Scientist: Our target is a Bradyrhizobium protein containing a TetR/AcrR family transcriptional regulator C-terminal domain.

Target sequence: MFRKYRFRDRLEALIRRHLEVFVSDTDLCRLFIAEVRGASDYEGSAIREMNRRYTSVLIRIVKDAVKTGEVRPDVNPKLLRDVLFGAIEHLAWRYVNGRGQLRVAQTARELAAMLAIGICVDG

Starting nanobody, numbered sequentially along its chain: QVQLQESGGGTVQPGGSLKLSCSAAPESIDDIDGMGWFRQAPGQEREFVAGIEWLFGSTYYADSVKGRFTISRDNAMNAVYLQMNSVKAEDTAVYYCAAFNIVLSTFREENFDYWGQGTQVTVSS

Folding the sequences together gives this model.
Amino acid sequence: MFRKYRFRDRLEALIRRHLEVFVSDTDLCRLFIAEVRGASDYEGSAIREMNRRYTSVLIRIVKDAVKTGEVRPDVNPKLLRDVLFGAIEHLAWRYVNGRGQLRVAQTARELAAMLAIGICVDG
Amino acid sequence: QVQLQESGGGTVQPGGSLKLSCSAAPESIDDIDGMGWFRQAPGQEREFVAGIEWLFGSTYYADSVKGRFTISRDNAMNAVYLQMNSVKAEDTAVYYCAAFNIVLSTFREENFDYWGQGTQVTVSS
């Protein structure tokens, strides 16, 4: 069985969807950020579930890429998730608060490429 | 390996309604990040109809079916449904359930990893 999508393409798609959702639903963006930062344990059980699903998707993308030899086996997927959450949160927060533009597709492509150079076997 | 099973196809009169369903085996569900429907009429290219993705629950529709068709997911059953209302002769086609295991925002045929065998929908008097 062959894999028709490379790790970088899958990572870019995940980042792009994340950014697309945040720019289209600013209330969800604020709730997601609050849940990630641990602002309330009683609110956002749906957001906590969404965070869990997101983490599961990322872990699977990394595991698949390790099996195909695209990604080094010493990559920590939870650390990668934390890097992505931090970067995406920072990039989206300015837009959500009315400060400037966010080029969703371009930003996802560039961020995925930057990360792939650091963690893929071929750079 | 994900296997998809469609059901609900058949003959329906113009203006009528039909509900298609698609399910995946329980062992396969962790390999799926969303599902959708494509259709192919005789002499036409296969075209996207509707899709739903798991991560954010977003739904997507081709312009030709917006307002008439509704895609939904049964979270407990690992099943996806296409409710077809106000059907037209132009909706006659083989409908294919399809699934993907990456997060998508573009519903092109090439981005779907798994396909059902198809179910015929015929809109006729």

Where is the site?

Colleague: Across helices bearing the target's Arg10, Arg17, Arg53 and Arg60, and along its N-terminal loop. All structures and binding effects here are computed estimates, untested by experiment.

Scientist: The first step puts phenylalanine in place of Leu104, aspartate in place of Glu110 and leucine in place of Phe112, all in CDR3. Leu104 grazes target Arg17; Glu110 makes a backbone hydrogen bond to target Lys4, which Phe112 brushes. Would this set the binder back?

Colleague: Yes, predicted binding worsens, so the start remains our reference. No reliable pose emerges to explain why.

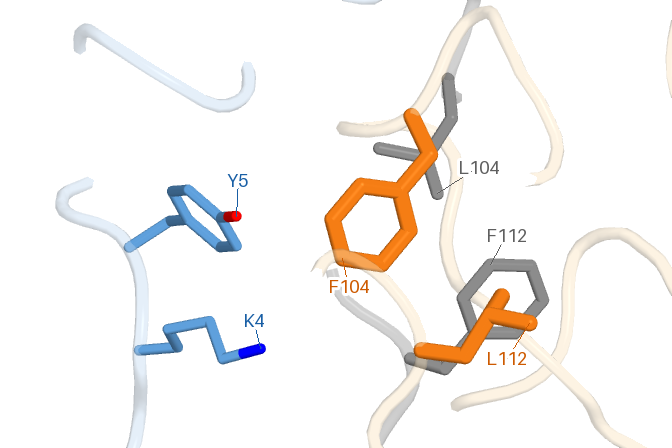
Phenylalanine at 104 and leucine at 112 near target Lys4 and Tyr5, with old side chains gray, new ones orange and target residues blue. Dashes in these pictures mark polar contacts in a single prediction; the text counts only contacts that most of the models share.

Scientist: Take leucine in place of Ile32 in CDR1 and histidine in place of Tyr60 in CDR2. Ile32 has no steady contact, while Tyr60 hydrogen-bonds to target Arg17. Is the pair deleterious?

Colleague: No, it is predicted to be advantageous and becomes the reference. His60 loses that bond, but Leu32 and neighboring Asp31 gain backbone hydrogen bonds to target Arg60, suggesting CDR1 settles more favorably.

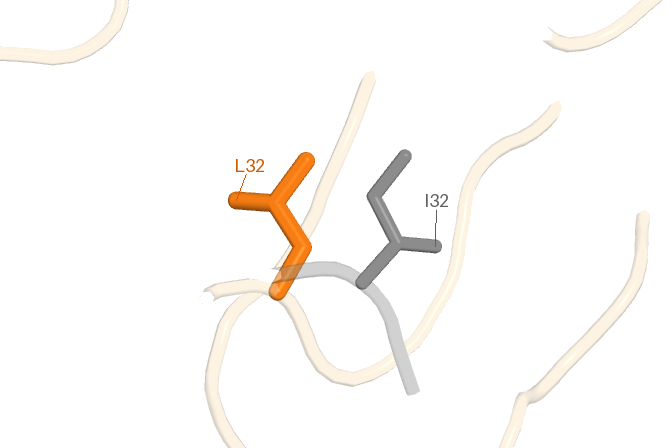
Leucine in place of Ile32, with no target residue close enough to draw.

Scientist: Consider isoleucine in place of Leu32, that partner of target Arg60, and phenylalanine in place of Trp54, which grazes target Arg53. Would this variant improve on the reference?

Colleague: No, it is a predicted setback, with no dependable pose. Isoleucine's branching near the backbone or the smaller ring could be responsible.

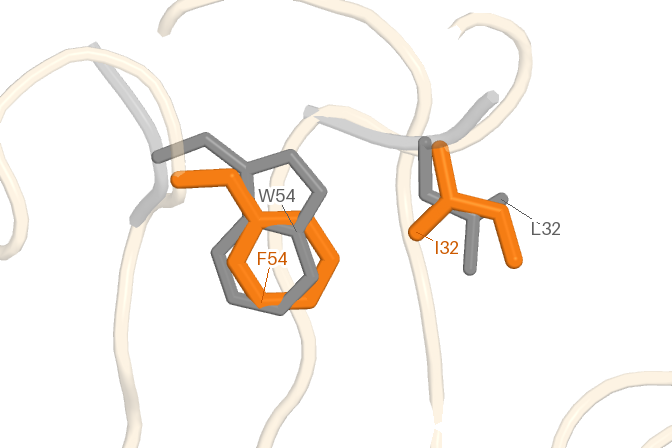
Isoleucine at 32 and phenylalanine at 54, overlaid on the reference pose.

Scientist: Now threonine in place of Ile102 and asparagine in place of Asp113. Ile102 rests against target Tyr5, Arg10 and Ala13; Asp113 salt-bridges target Lys4 and hydrogen-bonds to Tyr5. Stronger or weaker?

Colleague: Much weaker, by prediction. The pose is uncertain, but giving up both hydrophobic surface and a paired charge is plausibly costly.

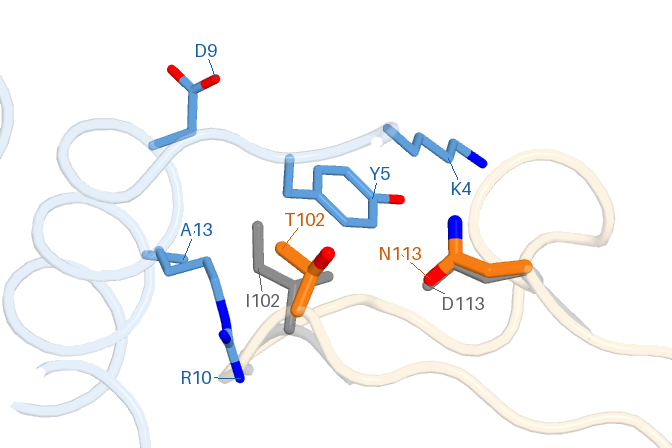
Threonine at 102 and asparagine at 113, overlaid on the reference pose beside target Lys4, Tyr5 and Arg10.

Scientist: What about proline in place of Asn101, which has a backbone hydrogen bond to target Arg10, and leucine in place of Ile102, against the same patch? A move backward?

Colleague: Yes, modeled binding worsens sharply, without a trustworthy pose. Proline restricts the backbone and leucine changes the side chain's shape; either might spoil CDR3's fit.

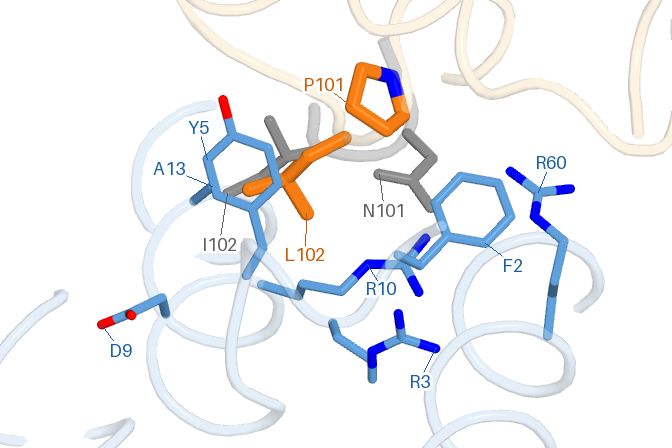
Proline at 101 and leucine at 102 near target Tyr5, Arg10 and Ala13.

Scientist: This step puts arginine in place of Phe100, which lacks steady contact, and glutamate in place of Asn111, which brushes target Lys4 and Tyr5. Does it harm binding?

Colleague: No, it is predicted to help, and both substitutions carry forward. Glu111 gains a backbone hydrogen bond to target Tyr5, perhaps securing the N-terminal loop, and binder Ser105 settles against target Arg17. Arg100 has no steady contact, so its contribution is unclear.

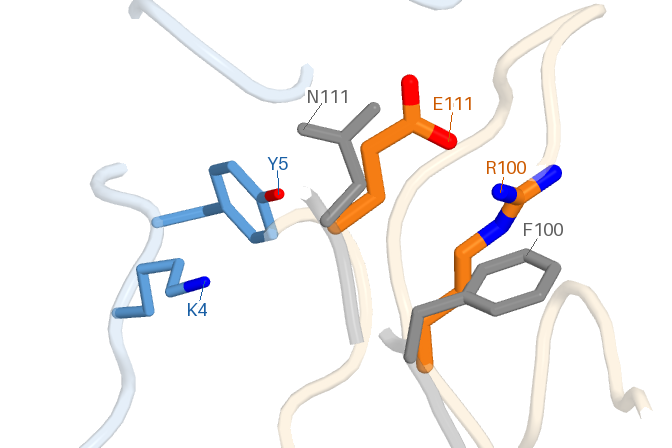
Arginine at 100 and glutamate at 111, with target Lys4 and Tyr5.

Scientist: Next come tyrosine in place of Asp33, tyrosine in place of His60 and asparagine in place of Tyr114. Asp33 salt-bridges target Arg60, His60 has no steady partner, and Tyr114 touches target Met1. Would switching improve our hit?

Colleague: Yes, a predicted improvement, and our new reference. Tyr33 lies against target Val57, Tyr60 grazes target Arg17, and Asn114 meets target Phe2. Covering the nonpolar valine may outweigh the lost salt bridge, though no substitution earns the credit alone.

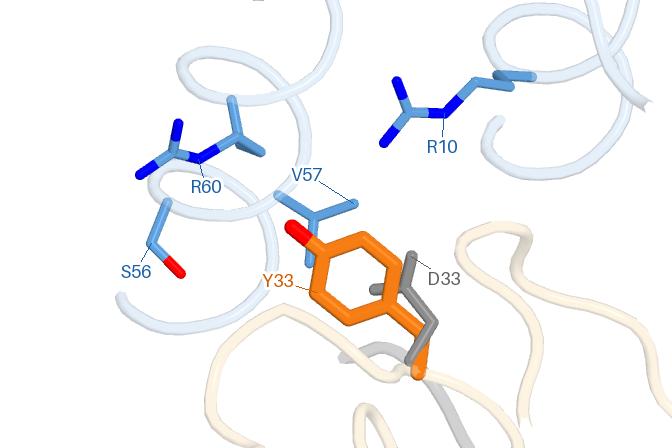
Tyrosine in place of Asp33 near target Val57 and Arg60.

Scientist: Try isoleucine in place of Leu32, now against target Phe2, and glycine in place of Ser58, which hydrogen-bonds to target Arg17. Is binding stronger or weaker?

Colleague: Weaker, in the model. Ile32 still reaches Phe2, but Gly58 loses the bond, and binder Trp54 loses its hold on target Arg53. Glycine may loosen CDR2, while binder Asp31 now approaches target Asp64, a possible repulsion.

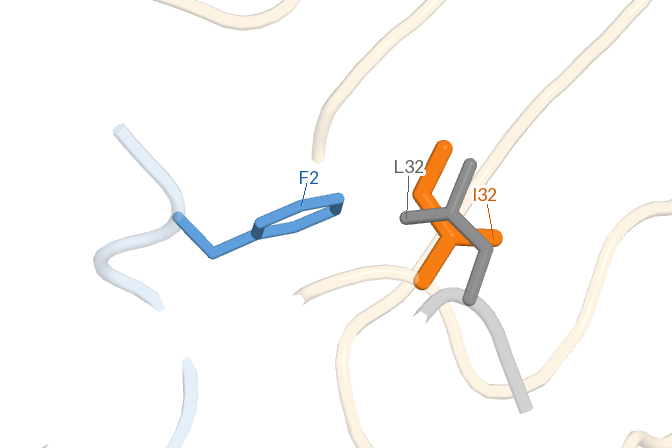
Isoleucine in place of Leu32 beside target Phe2.

Scientist: Suppose we have tryptophan in place of Tyr33, tyrosine in place of Arg100 and leucine in place of Glu111. The originals respectively cover target Val57, graze Phe2 and bond to Tyr5. Would we lose ground?

Colleague: Yes, predicted binding falls steeply, and no pose is convincing. Extra bulk at 33 or the loss of CDR3 charges might contribute.

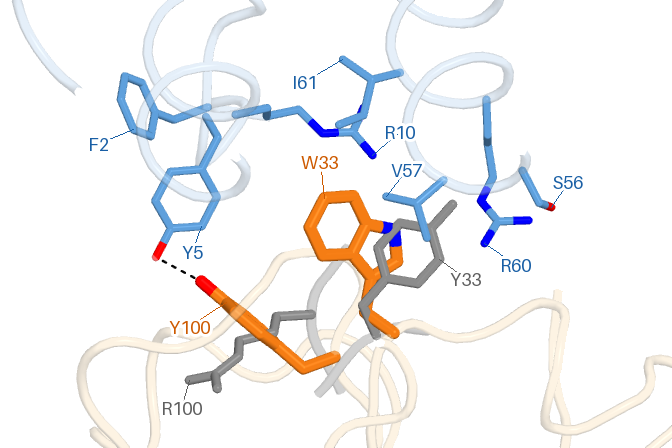
Tryptophan at 33 and tyrosine at 100, with target Phe2, Val57 and Arg60.

Scientist: Then arginine in place of Asp31, tyrosine in place of Arg100 and proline in place of Ile102. Asp31 salt-bridges target Arg60, Arg100 grazes target Phe2, and Ile102 nestles among target Tyr5, Asp9, Arg10 and Ala13. Is that deleterious?

Colleague: Yes, severely, as computed. The placement is unresolved, but arginine could repel Arg60, and proline could distort CDR3.

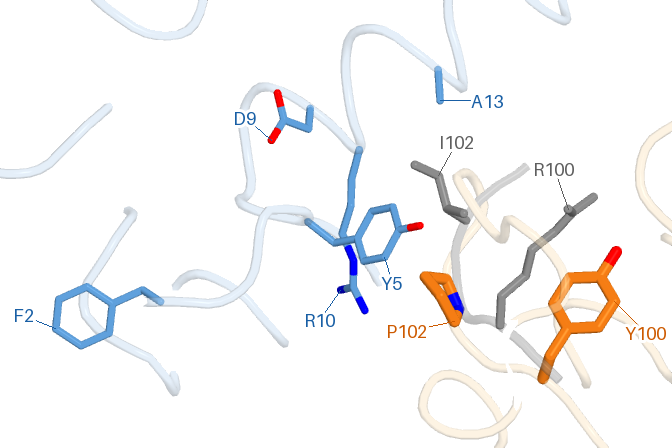
Proline at 102 and tyrosine at 100 near target Phe2, Tyr5 and Arg10.

Scientist: Consider histidine in place of Tyr33, leucine in place of Phe56 and tryptophan in place of Tyr60. Tyr33 covers target Val57, Phe56 contacts target Arg17, His18, Val21 and Met50, and Tyr60 brushes Arg17. Would this beat the reference?

Colleague: No, it is a large predicted setback, lacking a reliable pose. Smaller side chains at 33 and 56 may leave nonpolar surface uncovered.

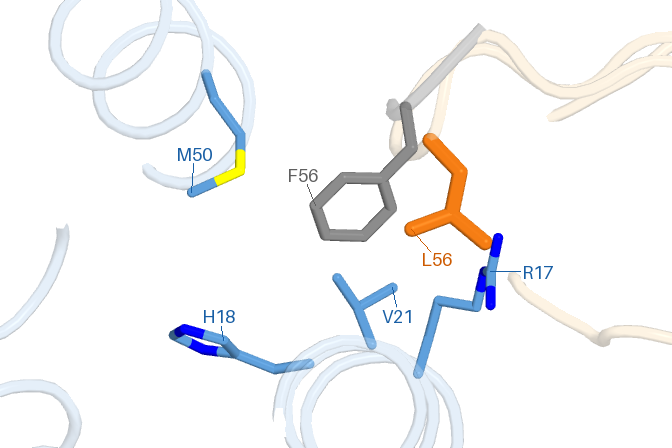
Leucine in place of Phe56, overlaid on the reference pose among target Arg17, His18, Val21 and Met50.

Scientist: Now proline in place of Asn101, aspartate in place of Glu111 and tyrosine in place of Asn114. Both asparagines touch target Phe2; Asn101 bonds to target Arg10, and Glu111 to target Tyr5. Which word fits, stronger or weaker?

Colleague: Weaker is the prediction. Pro101 touches target Phe2 and Tyr5, and Tyr114 keeps Phe2, but backbone hydrogen bonds from binder positions 101, 110 and 111 disappear. Binder Asp113's regained salt bridge to target Lys4 apparently cannot compensate.

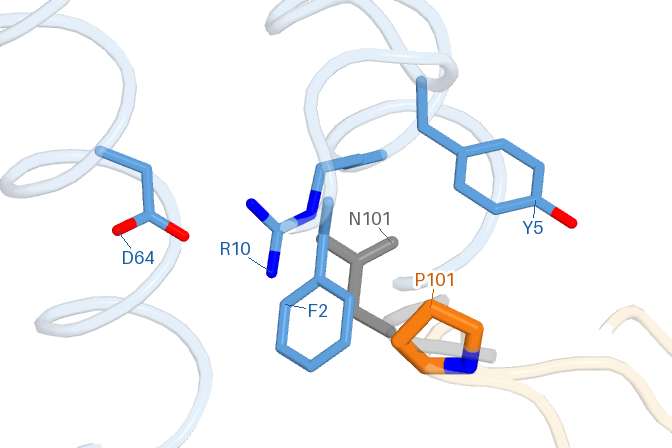
Proline in place of Asn101 near target Phe2, Tyr5 and Arg10.

Scientist: This step puts phenylalanine in place of Trp54 and glycine in place of Ser58. Trp54 lies against target Arg53 and Val57, with a backbone hydrogen bond to Arg53; Ser58 bonds to target Arg17. Does the binder slip backward?

Colleague: Yes, expected binding worsens greatly. Phe54 only skims Arg53, and Gly58 has no steady contact. The earlier Gly58 variant suffered less, hinting that tryptophan's broad ring matters, though that variant also changed position 32.

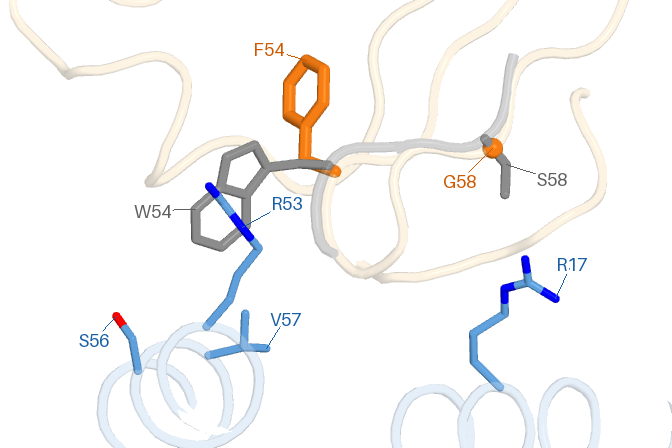
Phenylalanine at 54 and glycine at 58, with target Arg17, Arg53 and Val57.

Scientist: Take asparagine in place of Tyr60, tyrosine in place of Ile102 and threonine in place of Val103. Tyr60 brushes target Arg17, Val103 leans on it, and Ile102 occupies the patch around target Ala13. Are these harmful?

Colleague: Yes, very harmful by prediction, with no credible pose. Tyrosine may be too large at 102, and threonine adds polarity where valine supplied nonpolar contact.

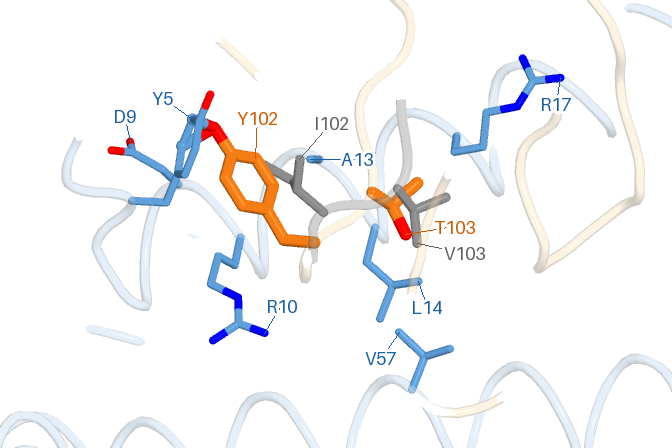
Tyrosine at 102 and threonine at 103 near target Tyr5, Ala13 and Arg17.

Scientist: What of glycine in place of Glu53 and arginine in place of Ser58? Both originals hold target Arg17, by salt bridge and hydrogen bond respectively. Would adopting this variant help?

Colleague: No, a major setback is predicted. The pose is uncertain, but removing an acid and adding a positive charge probably makes CDR2 repel Arg17.

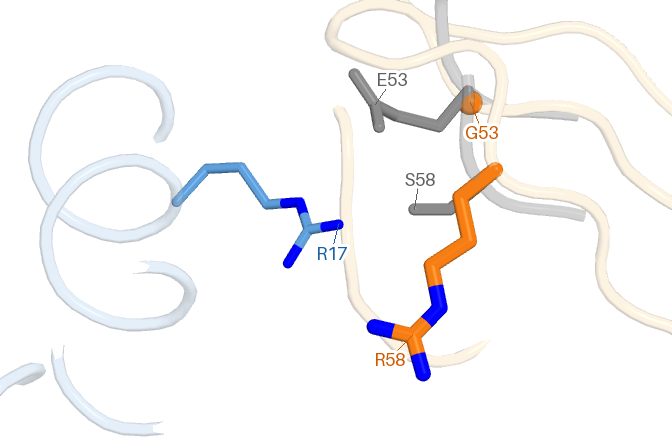
Glycine at 53 and arginine at 58, overlaid on the reference pose beside target Arg17.

Scientist: Consider glutamine in place of Trp54, which covers target Arg53 and Val57, and leucine in place of Phe56, which contacts target Arg17, His18, Val21 and Met50. Stronger or weaker?

Colleague: Far weaker, as modeled. Gln54 barely reaches its partners. Leu56 keeps Val21 and Met50 and gains a backbone hydrogen bond to Arg53, but loses Arg17 and His18. Binder Ser58 also releases Arg17, and binder Arg73 nears the like-charged Arg53. The aromatic pair probably helps seat CDR2.

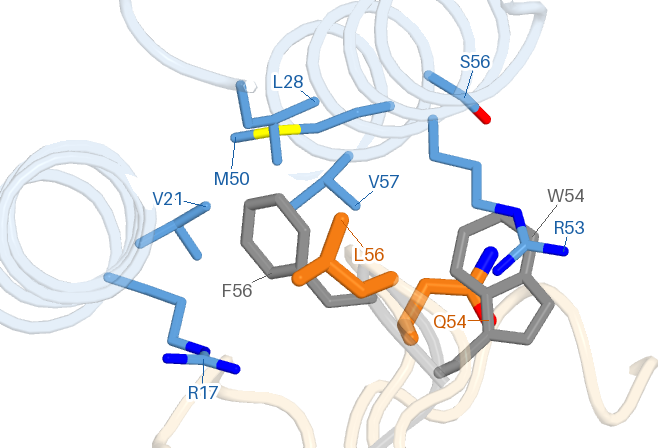
Glutamine at 54 and leucine at 56 among target Arg17, Val21, Met50 and Arg53.

Scientist: Which design is best overall?

Colleague: The reference from the seventh step, which differs from the start by Leu32, Tyr33, Arg100, Glu111 and Asn114. Its predicted binding is far better, with moderate confidence in the interface.

Its sequence: QVQLQESGGGTVQPGGSLKLSCSAAPESIDDLYGMGWFRQAPGQEREFVAGIEWLFGSTYYADSVKGRFTISRDNAMNAVYLQMNSVKAEDTAVYYCAARNIVLSTFREEEFDNWGQGTQVTVSS

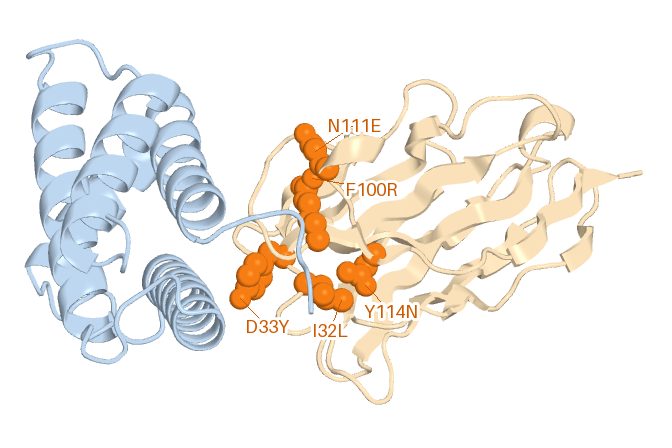
The final complex, with the target pale blue, the binder pale orange and changed side chains as orange spheres.

Scientist: What does this target want from a binder?

Colleague: The predictions favor acidic and polar partners for its arginines: binder Glu53 and Ser58 for Arg17, and Asp31 for Arg60. They favor aromatics against its helices, namely binder Tyr33, Trp54 and Phe56, and leucine at 32 beside target Phe2. In CDR3, they favor compact, hydrophobic Ile102 and Val103, with backbone hydrogen bonds from Asn101, Glu110 and Glu111.

They disfavor positive charges facing those arginines, smaller side chains at 54 and 56, glycine at 58, proline at 101 and the replacements tried at 102. Because substitutions always come in groups here, each single-position preference remains an inference.